Mutating a minibinder against the ribosomal processing cysteine protease Prp

The target was Prp from Eubacteriales, or possibly one domain of it: MIKITIYRNADKQYVRLHCIGHAGFARAGEDIVCAGVSALVINTLNAMEKLTDETFEADTDQTSGLIDVRFQTPVRHDGKLLLDTLVLGLQDIQNQYGTDYSLLTFKEV

The starting design was a 92-residue minibinder: SKEEELIDFILNLIENIIDNLESLAKKKGVEDPKEFVKDVKEYYLDELKKLVAKFKKAVKDGDEDEVDKLYKKISENVSDFLKVNLEIWKMQ

Co-folded model of the target and the binder:
């Protein structure tokens, strides 16, 4: 299972993305759903780097599946569009396949 | 099918990731980013496309043992590629 936590400040601006876990043991079908979630997150991270002027630190660990992104300032318009799009995709996957593969959580900081 | 739609979605994501990989590799200090991306594309994406084509054929033929086998190989290929992308991020 992959756990995604999205941190927003009181103004609903994105400040951190924390993702941990990897494709679980489970059944063969469950592995591909987790792979899709991971591909979505990684595609968005790469897009943030290429397409926006956001400044952030990304800590990754392939053994645990850690992706921890800390934005130096609250995310601005273009970055917000990318992260809103990621949230929509993650919500769609969670709604379609359930929380056995991924769990999206929001936290206010 | 539901699985075929998900696999097509993932293939498109992997293509997008690879299309942008040279820029990331260059920014993160990979030696010879063009050659790196060429190797990643041949080893992961070209193989993934072959696996997806075989998967769709196995589904059409009703060969459930082959479908299960290819599903696992596709998952493994994608997961291994995503680990390569994560390694680039560690190179800061």
């Amino acid at each position: 299972m992959i756990k995604i936590t999205i941190y927003r400040n009181a103004d609903k601006q994105y400040v951190r993305l924390h993702c941990i876990g990897h494709a679980g043991f489970a059944r063969a079908g469950e592995d591909i759903v987790c792979a899709g979630v991971s591909a979505l997150v990684i595609n968005t991270l790469n897009a943030m780097e290429k397409l926006t002027d956001e400044t952030f630190e990304a800590d990754t660990d392939q053994t645990s599946g850690l992706i921890d992104v800390r934005f130096q300032t609250p995310v601005r318009h273009d970055g917000k569009l990318l992260l809103d799009t990621l949230v929509l995709g993650l919500q769609d996957i969670q709604n379609q396949y359930g929380t056995d593969y991924s769990l999206l959580t929001f936290k206010e900081v | 099918s539901k699985e075929e739609e998900l696999i097509d979605f993932i293939l498109n994501l992997i293509e997008n990731i690879i299309d942008n990989l040279e820029s990331l590799a260059k920014k993160k200090g990979v030696e010879d980013p063009k050659e790196f991306v060429k190797d990643v594309k041949e080893y992961y994406l070209d193989e993934l496309k072959k696996l997806v084509a075989k998967f769709k054929k196995a589904v059409k033929d009703g060969d459930e043992d082959e479908v299960d086998k290819l599903y696992k190989k596709i998952s493994e290929n994608v997961s291994d590629f995503l680990k390569v992308n994560l390694e680039i991020w560690k190179m800061q």

The site centred on the target helix running from Asp31 to Lys50, flanked by Gln96 and Tyr97 on one side and by Phe56, Ala58, Thr60 and Gln62 on the other. The binder met it with helices 1 and 3. All structures and outcomes here were computed by prediction, and none was measured in an assay.

Trial 1. With L6V, predicted binding came out far weaker than for the running best, at this point the starting design. Leu6, in binder helix 1, had rested against the target's Ile32 and Val33, whereas the variant gave no reliable model of the complex. Valine is shorter and less suited to a helix, and probably could not fill the same space. Leu6 was kept.

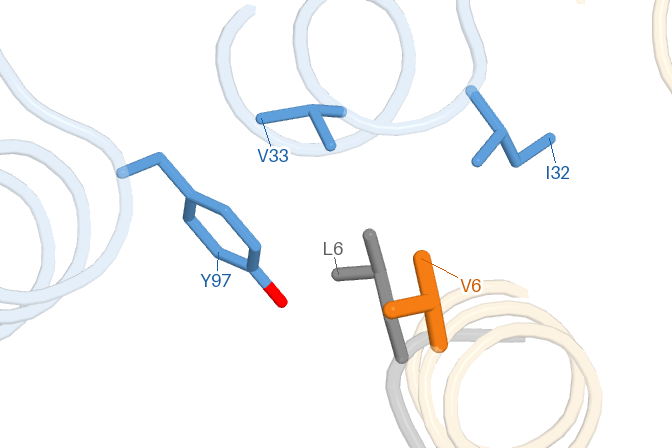
The L6V mutation near target Ile32, Val33 and Tyr97, with the old side chain gray, the new one orange and target residues blue. Throughout, dashed lines are the polar contacts of just the one model drawn; the description keeps to bonds found in a majority of the models.

Trial 2. The I10N variant was expected to bind far more weakly than the running best. Ile10, one turn further along helix 1, had covered the target's Ile32 and Gly36. With asparagine, the binder could not be placed with any certainty. This nonpolar patch probably offered an amide little to replace its hydrogen bonds to water. Ile10 stayed.

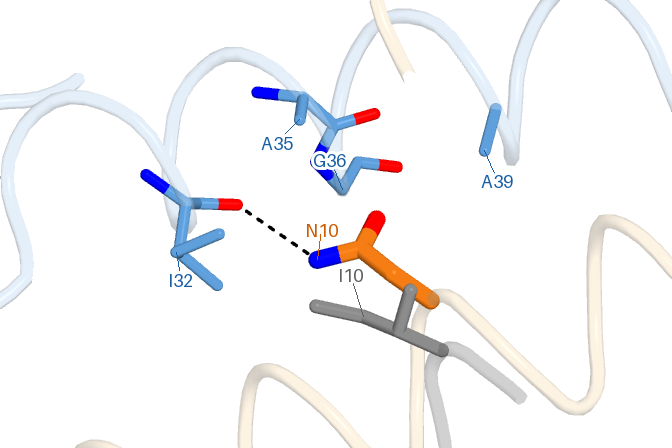
I10N beside target Ile32, Ala35, Gly36 and Ala39.

Trial 3. What N12S and N20D together did to predicted binding was reduce it. Binder position 12 had no lasting contact with the target in either form. At position 20 in helix 1, a hydrogen bond to the target's Lys50 became a salt bridge, normally a reasonable exchange. Meanwhile, binder helix 3 and the tail after it lost their hold on the target's Ala58 and a backbone hydrogen bond to Thr60. The contacts did not reveal which mutation was responsible, and neither was adopted.

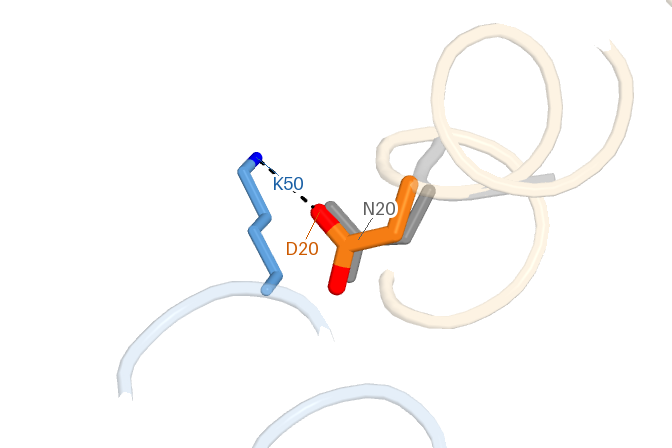
N20D and target Lys50.

Trial 4. With I10F, modelled binding was far weaker than for the running best. No dependable complex was obtained, although phenylalanine preserved the nonpolar character of Ile10. The target's Gly36 lets a neighbouring helix approach closely, and a rigid ring may have been too bulky for that gap. The binder retained Ile10, which seemed to supply both suitable size and suitable chemistry.

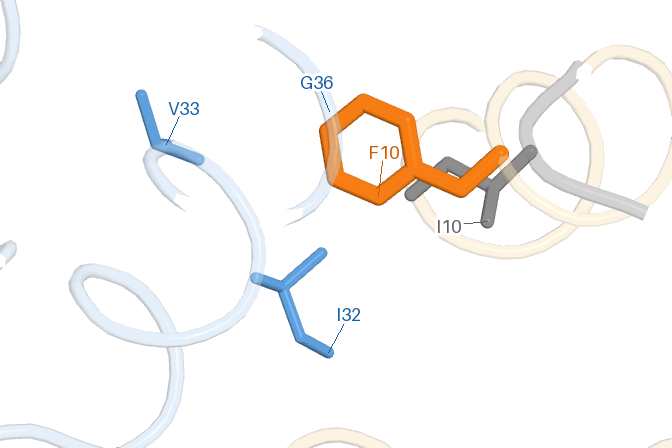
I10F beside target Ile32, Val33 and Gly36.

Trial 5. The L6F variant was predicted to bind on par with the running best. The binder's Phe6 kept leucine's contacts with the target's Ile32 and Val33 and reached on to Gly36, Ile93 and Tyr97. At the far end of the interface, however, contacts with target Ala58 and Thr60 were lost. Position 6 apparently had room for a ring, but the wider coverage brought no net gain, and Leu6 remained.

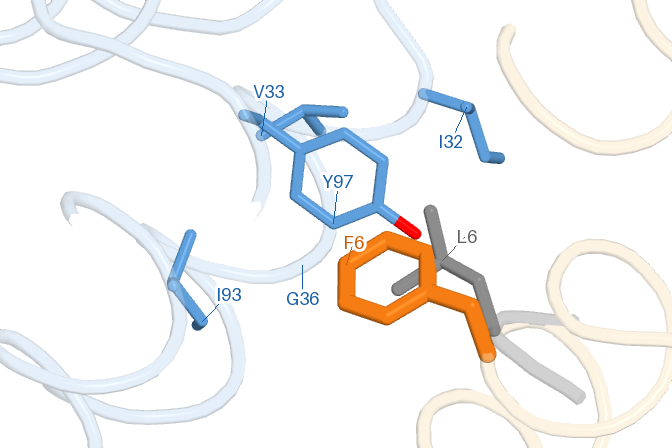
L6F among target Ile32, Val33, Gly36, Ile93 and Tyr97.

Trial 6. The effect of W89L and K90L, both at the end of binder helix 3, was to improve predicted binding. Leu89 still lay against the target's Leu45, Glu49 and Phe56, but gave up tryptophan's contact with Ala58 and its hydrogen bond to Asn46. Leu90 took over Ala58, whereas Lys90 had leaned on Thr60. The binder also shifted, and its Lys28 formed a salt bridge with target Glu49. The paired leucines may have fitted this largely nonpolar surface more comfortably, though their contributions could not be separated. Both entered the running best.

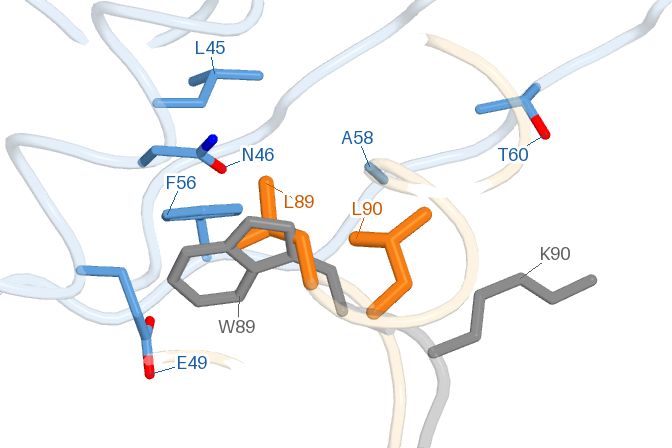
W89L and K90L near target Leu45, Glu49, Phe56, Ala58 and Thr60, with the old binder laid onto the new pose.

Trial 7. With L89A, computed binding fell far below that of the running best, and no convincing bound arrangement emerged. Alanine favors helices, so the likelier cause was the loss of the side chain that had spanned the target's Leu45, Glu49 and Phe56. A methyl group would leave much of that patch uncovered. Leu89 was kept.

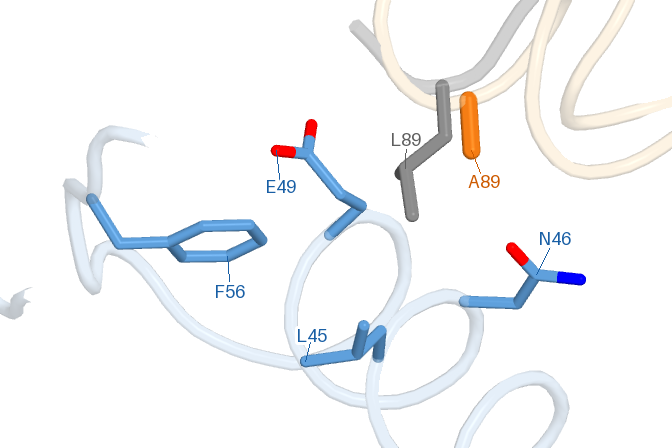
L89A facing target Leu45, Asn46, Glu49 and Phe56.

Trial 8. The variant carrying L24Y and K83L was expected to bind far more weakly than the running best. In the binder, Leu24 of helix 1 had only grazed the target's Asn46 and Glu49, while Lys83 of helix 3 had lain along Gln62. The new complex was too uncertain to interpret. Tyrosine may have crowded the interface, or leucine may have suited the polar Gln62 poorly. Both mutations were discarded.

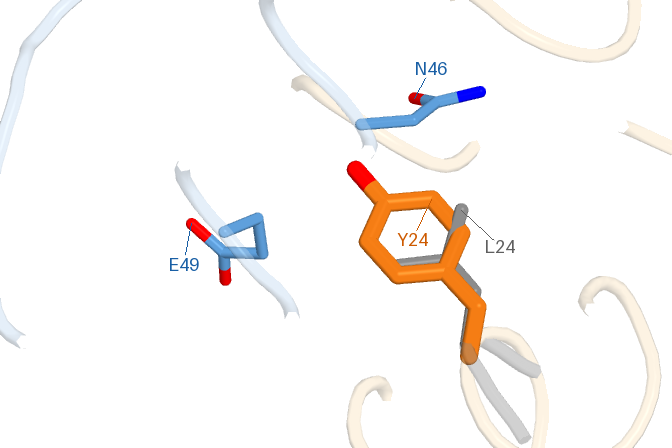
L24Y near target Asn46 and Glu49.

Trial 9. What S23A and L89W did to predicted binding was reduce it sharply. Ser23 in binder helix 1 had brushed the target's Lys50, and alanine made no lasting contact. The restored Trp89 regained its hydrogen bond to target Asn46, but binder Lys27 lost its hydrogen bond to the backbone of Glu49, and Lys28 lost its salt bridge to the same residue. The larger ring may have displaced these lysines, although a role for S23A could not be excluded. The running best was unchanged.

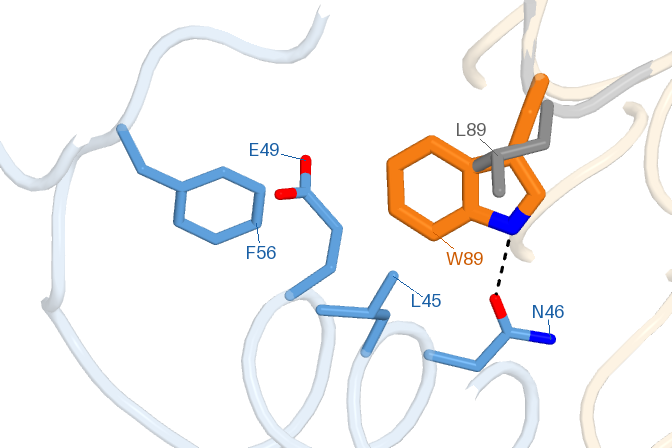
L89W near target Leu45, Asn46, Glu49 and Phe56, with the old binder laid onto the new pose.

Trial 10. With N20D and S79N, predicted binding came out stronger than for the running best. The binder's Asp20 again replaced a hydrogen bond to the target's Lys50 with a salt bridge. Asn79 in helix 3 just reached target Ala35, where serine had made no regular contact. Charge pairing was a plausible benefit, but N20D had also been part of the setback in trial 3. Its value may have depended on the accompanying mutation or on the new leucines in helix 3. Both mutations were carried forward.

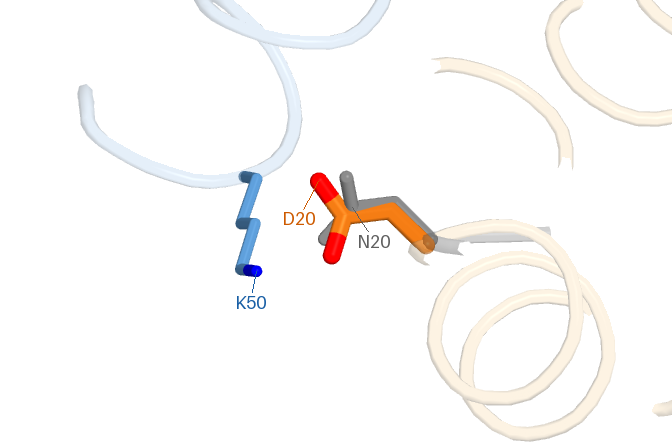
N20D opposite target Lys50.

Trial 11. The variant with Y71F and L86K, both in binder helix 3, was predicted to bind far more weakly than the running best. Phe71 preserved tyrosine's contacts with the target's Gly29 and Ile32 and added Ala28. Lys86 likewise stayed on Ile42 and Thr60 and added Ile67. Placing a charge among these isoleucines probably carried a desolvation cost, though the loss of the tyrosine hydroxyl was not tested separately. Neither mutation was retained.

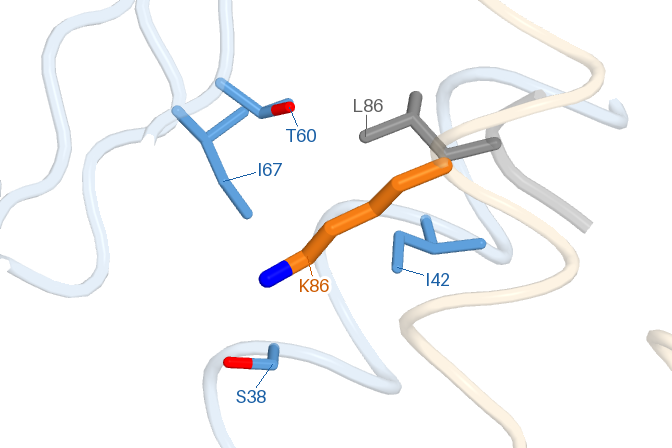
L86K among target Ser38, Ile42, Thr60 and Ile67.

Trial 12. The modelled effect of L6W and I74R was a large reduction in binding. The binder's Trp6 spread onto the target's Gly36 and Ile93 and hydrogen-bonded to the backbone of Ile32. Arg74 in helix 3 kept isoleucine's contact with Ile32 and added a salt bridge to Asp31. Against these gains, binder Lys2 lost its hydrogen bonds to target Gln96 and Tyr97. Tryptophan may have exceeded the room that phenylalanine had found, or arginine may have been a poor neighbour for Ile32. The pair was dropped.

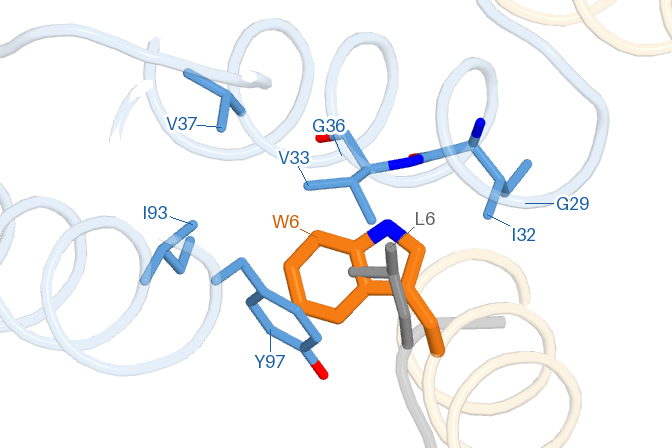
L6W among target Ile32, Val33, Gly36, Ile93 and Tyr97.

Trial 13. With K2Y and S75K, computed binding was far weaker than for the running best. At the start of binder helix 1, Tyr2 still touched the target's Tyr97 but lacked the hydrogen bonds Lys2 had made to it and to Gln96. In helix 3, Lys75 lost serine's hydrogen bond to the backbone of target Asp31 and formed no salt bridge in return. Binder Ile74 and Val78 also came away from target Ile32 and Ala35, suggesting that the longer side chain had pushed the helix outward. Either mutation could have been costly, and both were set aside.

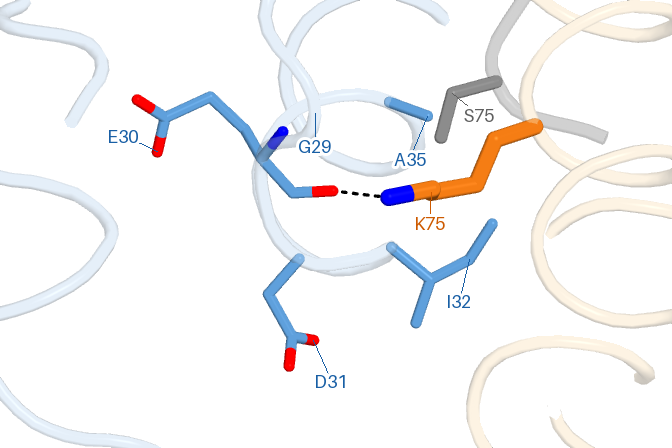
S75K near target Gly29, Glu30, Asp31, Ile32 and Ala35.

Trial 14. The variant carrying I17Y and N79L was expected to bind far more weakly than the running best. Ile17 in binder helix 1 had sat against the target's Asn43, and Asn79 had been at the margin near Ala35. The variant yielded no trustworthy complex. A rigid tyrosine might not have fitted against the target helix, but the effect of Leu79 remained unknown. The running best stood.

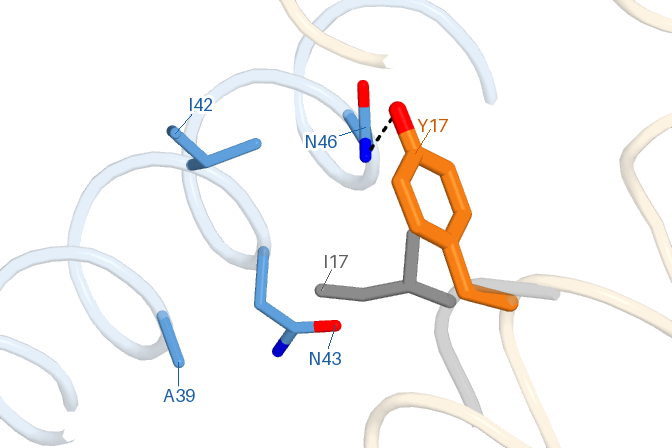
I17Y facing target Ala39, Ile42, Asn43 and Asn46.

Trial 15. What I17M did to predicted binding was improve it. The binder's Met17 maintained the contact with the target's Asn43 and extended to Ile42, while binder Phe9 gained a contact with Leu40. A flexible, unbranched side chain probably reached nonpolar surface that isoleucine had missed, without the bulk of a ring. Because it was made alone, this mutation could be credited with the gain, and it joined the running best.

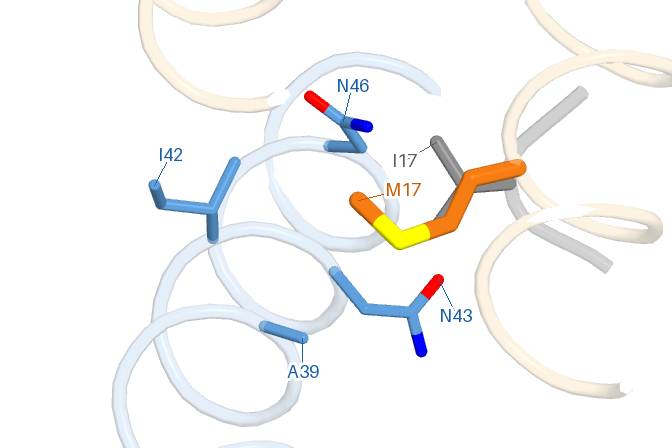
I17M facing target Ala39, Ile42, Asn43 and Asn46.

Trial 16. With L24D and K83Y, predicted binding came out weaker than for the running best. The binder's Asp24 formed a salt bridge with the target's Lys50. Tyr83 exchanged lysine's hydrogen bond to Gln62 for one to the backbone of Leu66, and lay against Asp61 and Gln62. However, binder Lys27 lost its salt bridge and hydrogen bond to target Glu49, and Leu13 lost touch with Leu40. Lys50 was already paired with binder Asp20, so another carboxylate may have added little while disturbing the region around Glu49. Blame could not be assigned to one mutation, and neither was kept.

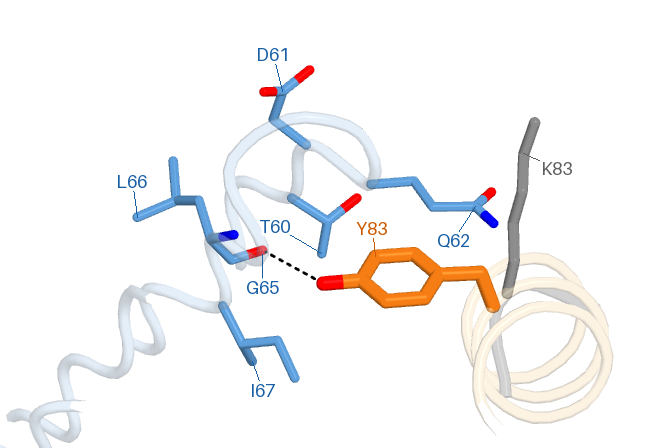
K83Y near target Thr60, Asp61, Gln62 and Leu66.

The best design overall came from trial 15 and carried I17M, N20D, S79N, W89L and K90L. Its interface was modelled with confidence, and it was predicted to bind far better than the starting design.

Its sequence was: SKEEELIDFILNLIENMIDDLESLAKKKGVEDPKEFVKDVKEYYLDELKKLVAKFKKAVKDGDEDEVDKLYKKISENVNDFLKVNLEILLMQ

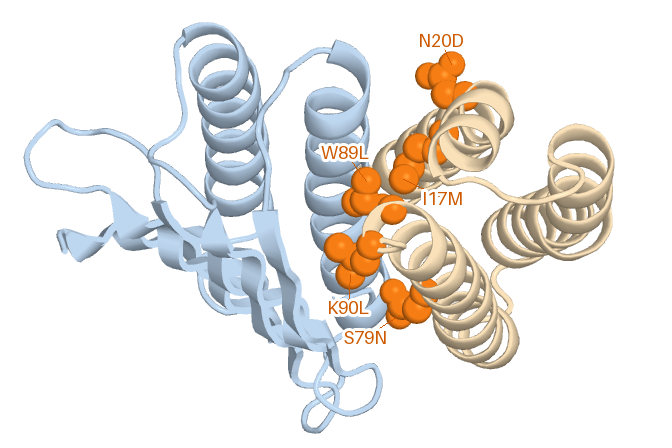
The final complex, with the target pale blue, the binder pale orange and side chains that differ from the start shown as orange spheres.

For this target, the predictions favored closely fitted nonpolar side chains along the central helix. Binder position 6 needed leucine or phenylalanine against the target's Ile32 and Val33, position 10 did best with isoleucine over Gly36, and position 17 preferred methionine beside Ile42 and Asn43. On helix 3, the best design held leucine at 86 against target Ile42, at 89 against Leu45 and Phe56, and at 90 against Ala58. Binder Leu13, Val78 and Leu82 completed this core but were never varied.

Around the core, the favored design used polar partners, pairing binder Lys2 with target Gln96 and Tyr97, Asp20 with Lys50, Lys27 and Lys28 with Glu49, and Lys83 with Gln62, while keeping a small serine at 75. The predictions argued against shrinking positions 6 or 89 and against an amide or a ring at 10. Less certainly, since these mutations came in pairs, they disfavored tryptophan at 6 or 89, tyrosine at 17, and long charged side chains at 74, 75 or 86. An added hydrogen bond or salt bridge was no guarantee of better predicted binding, particularly when established contacts were lost elsewhere.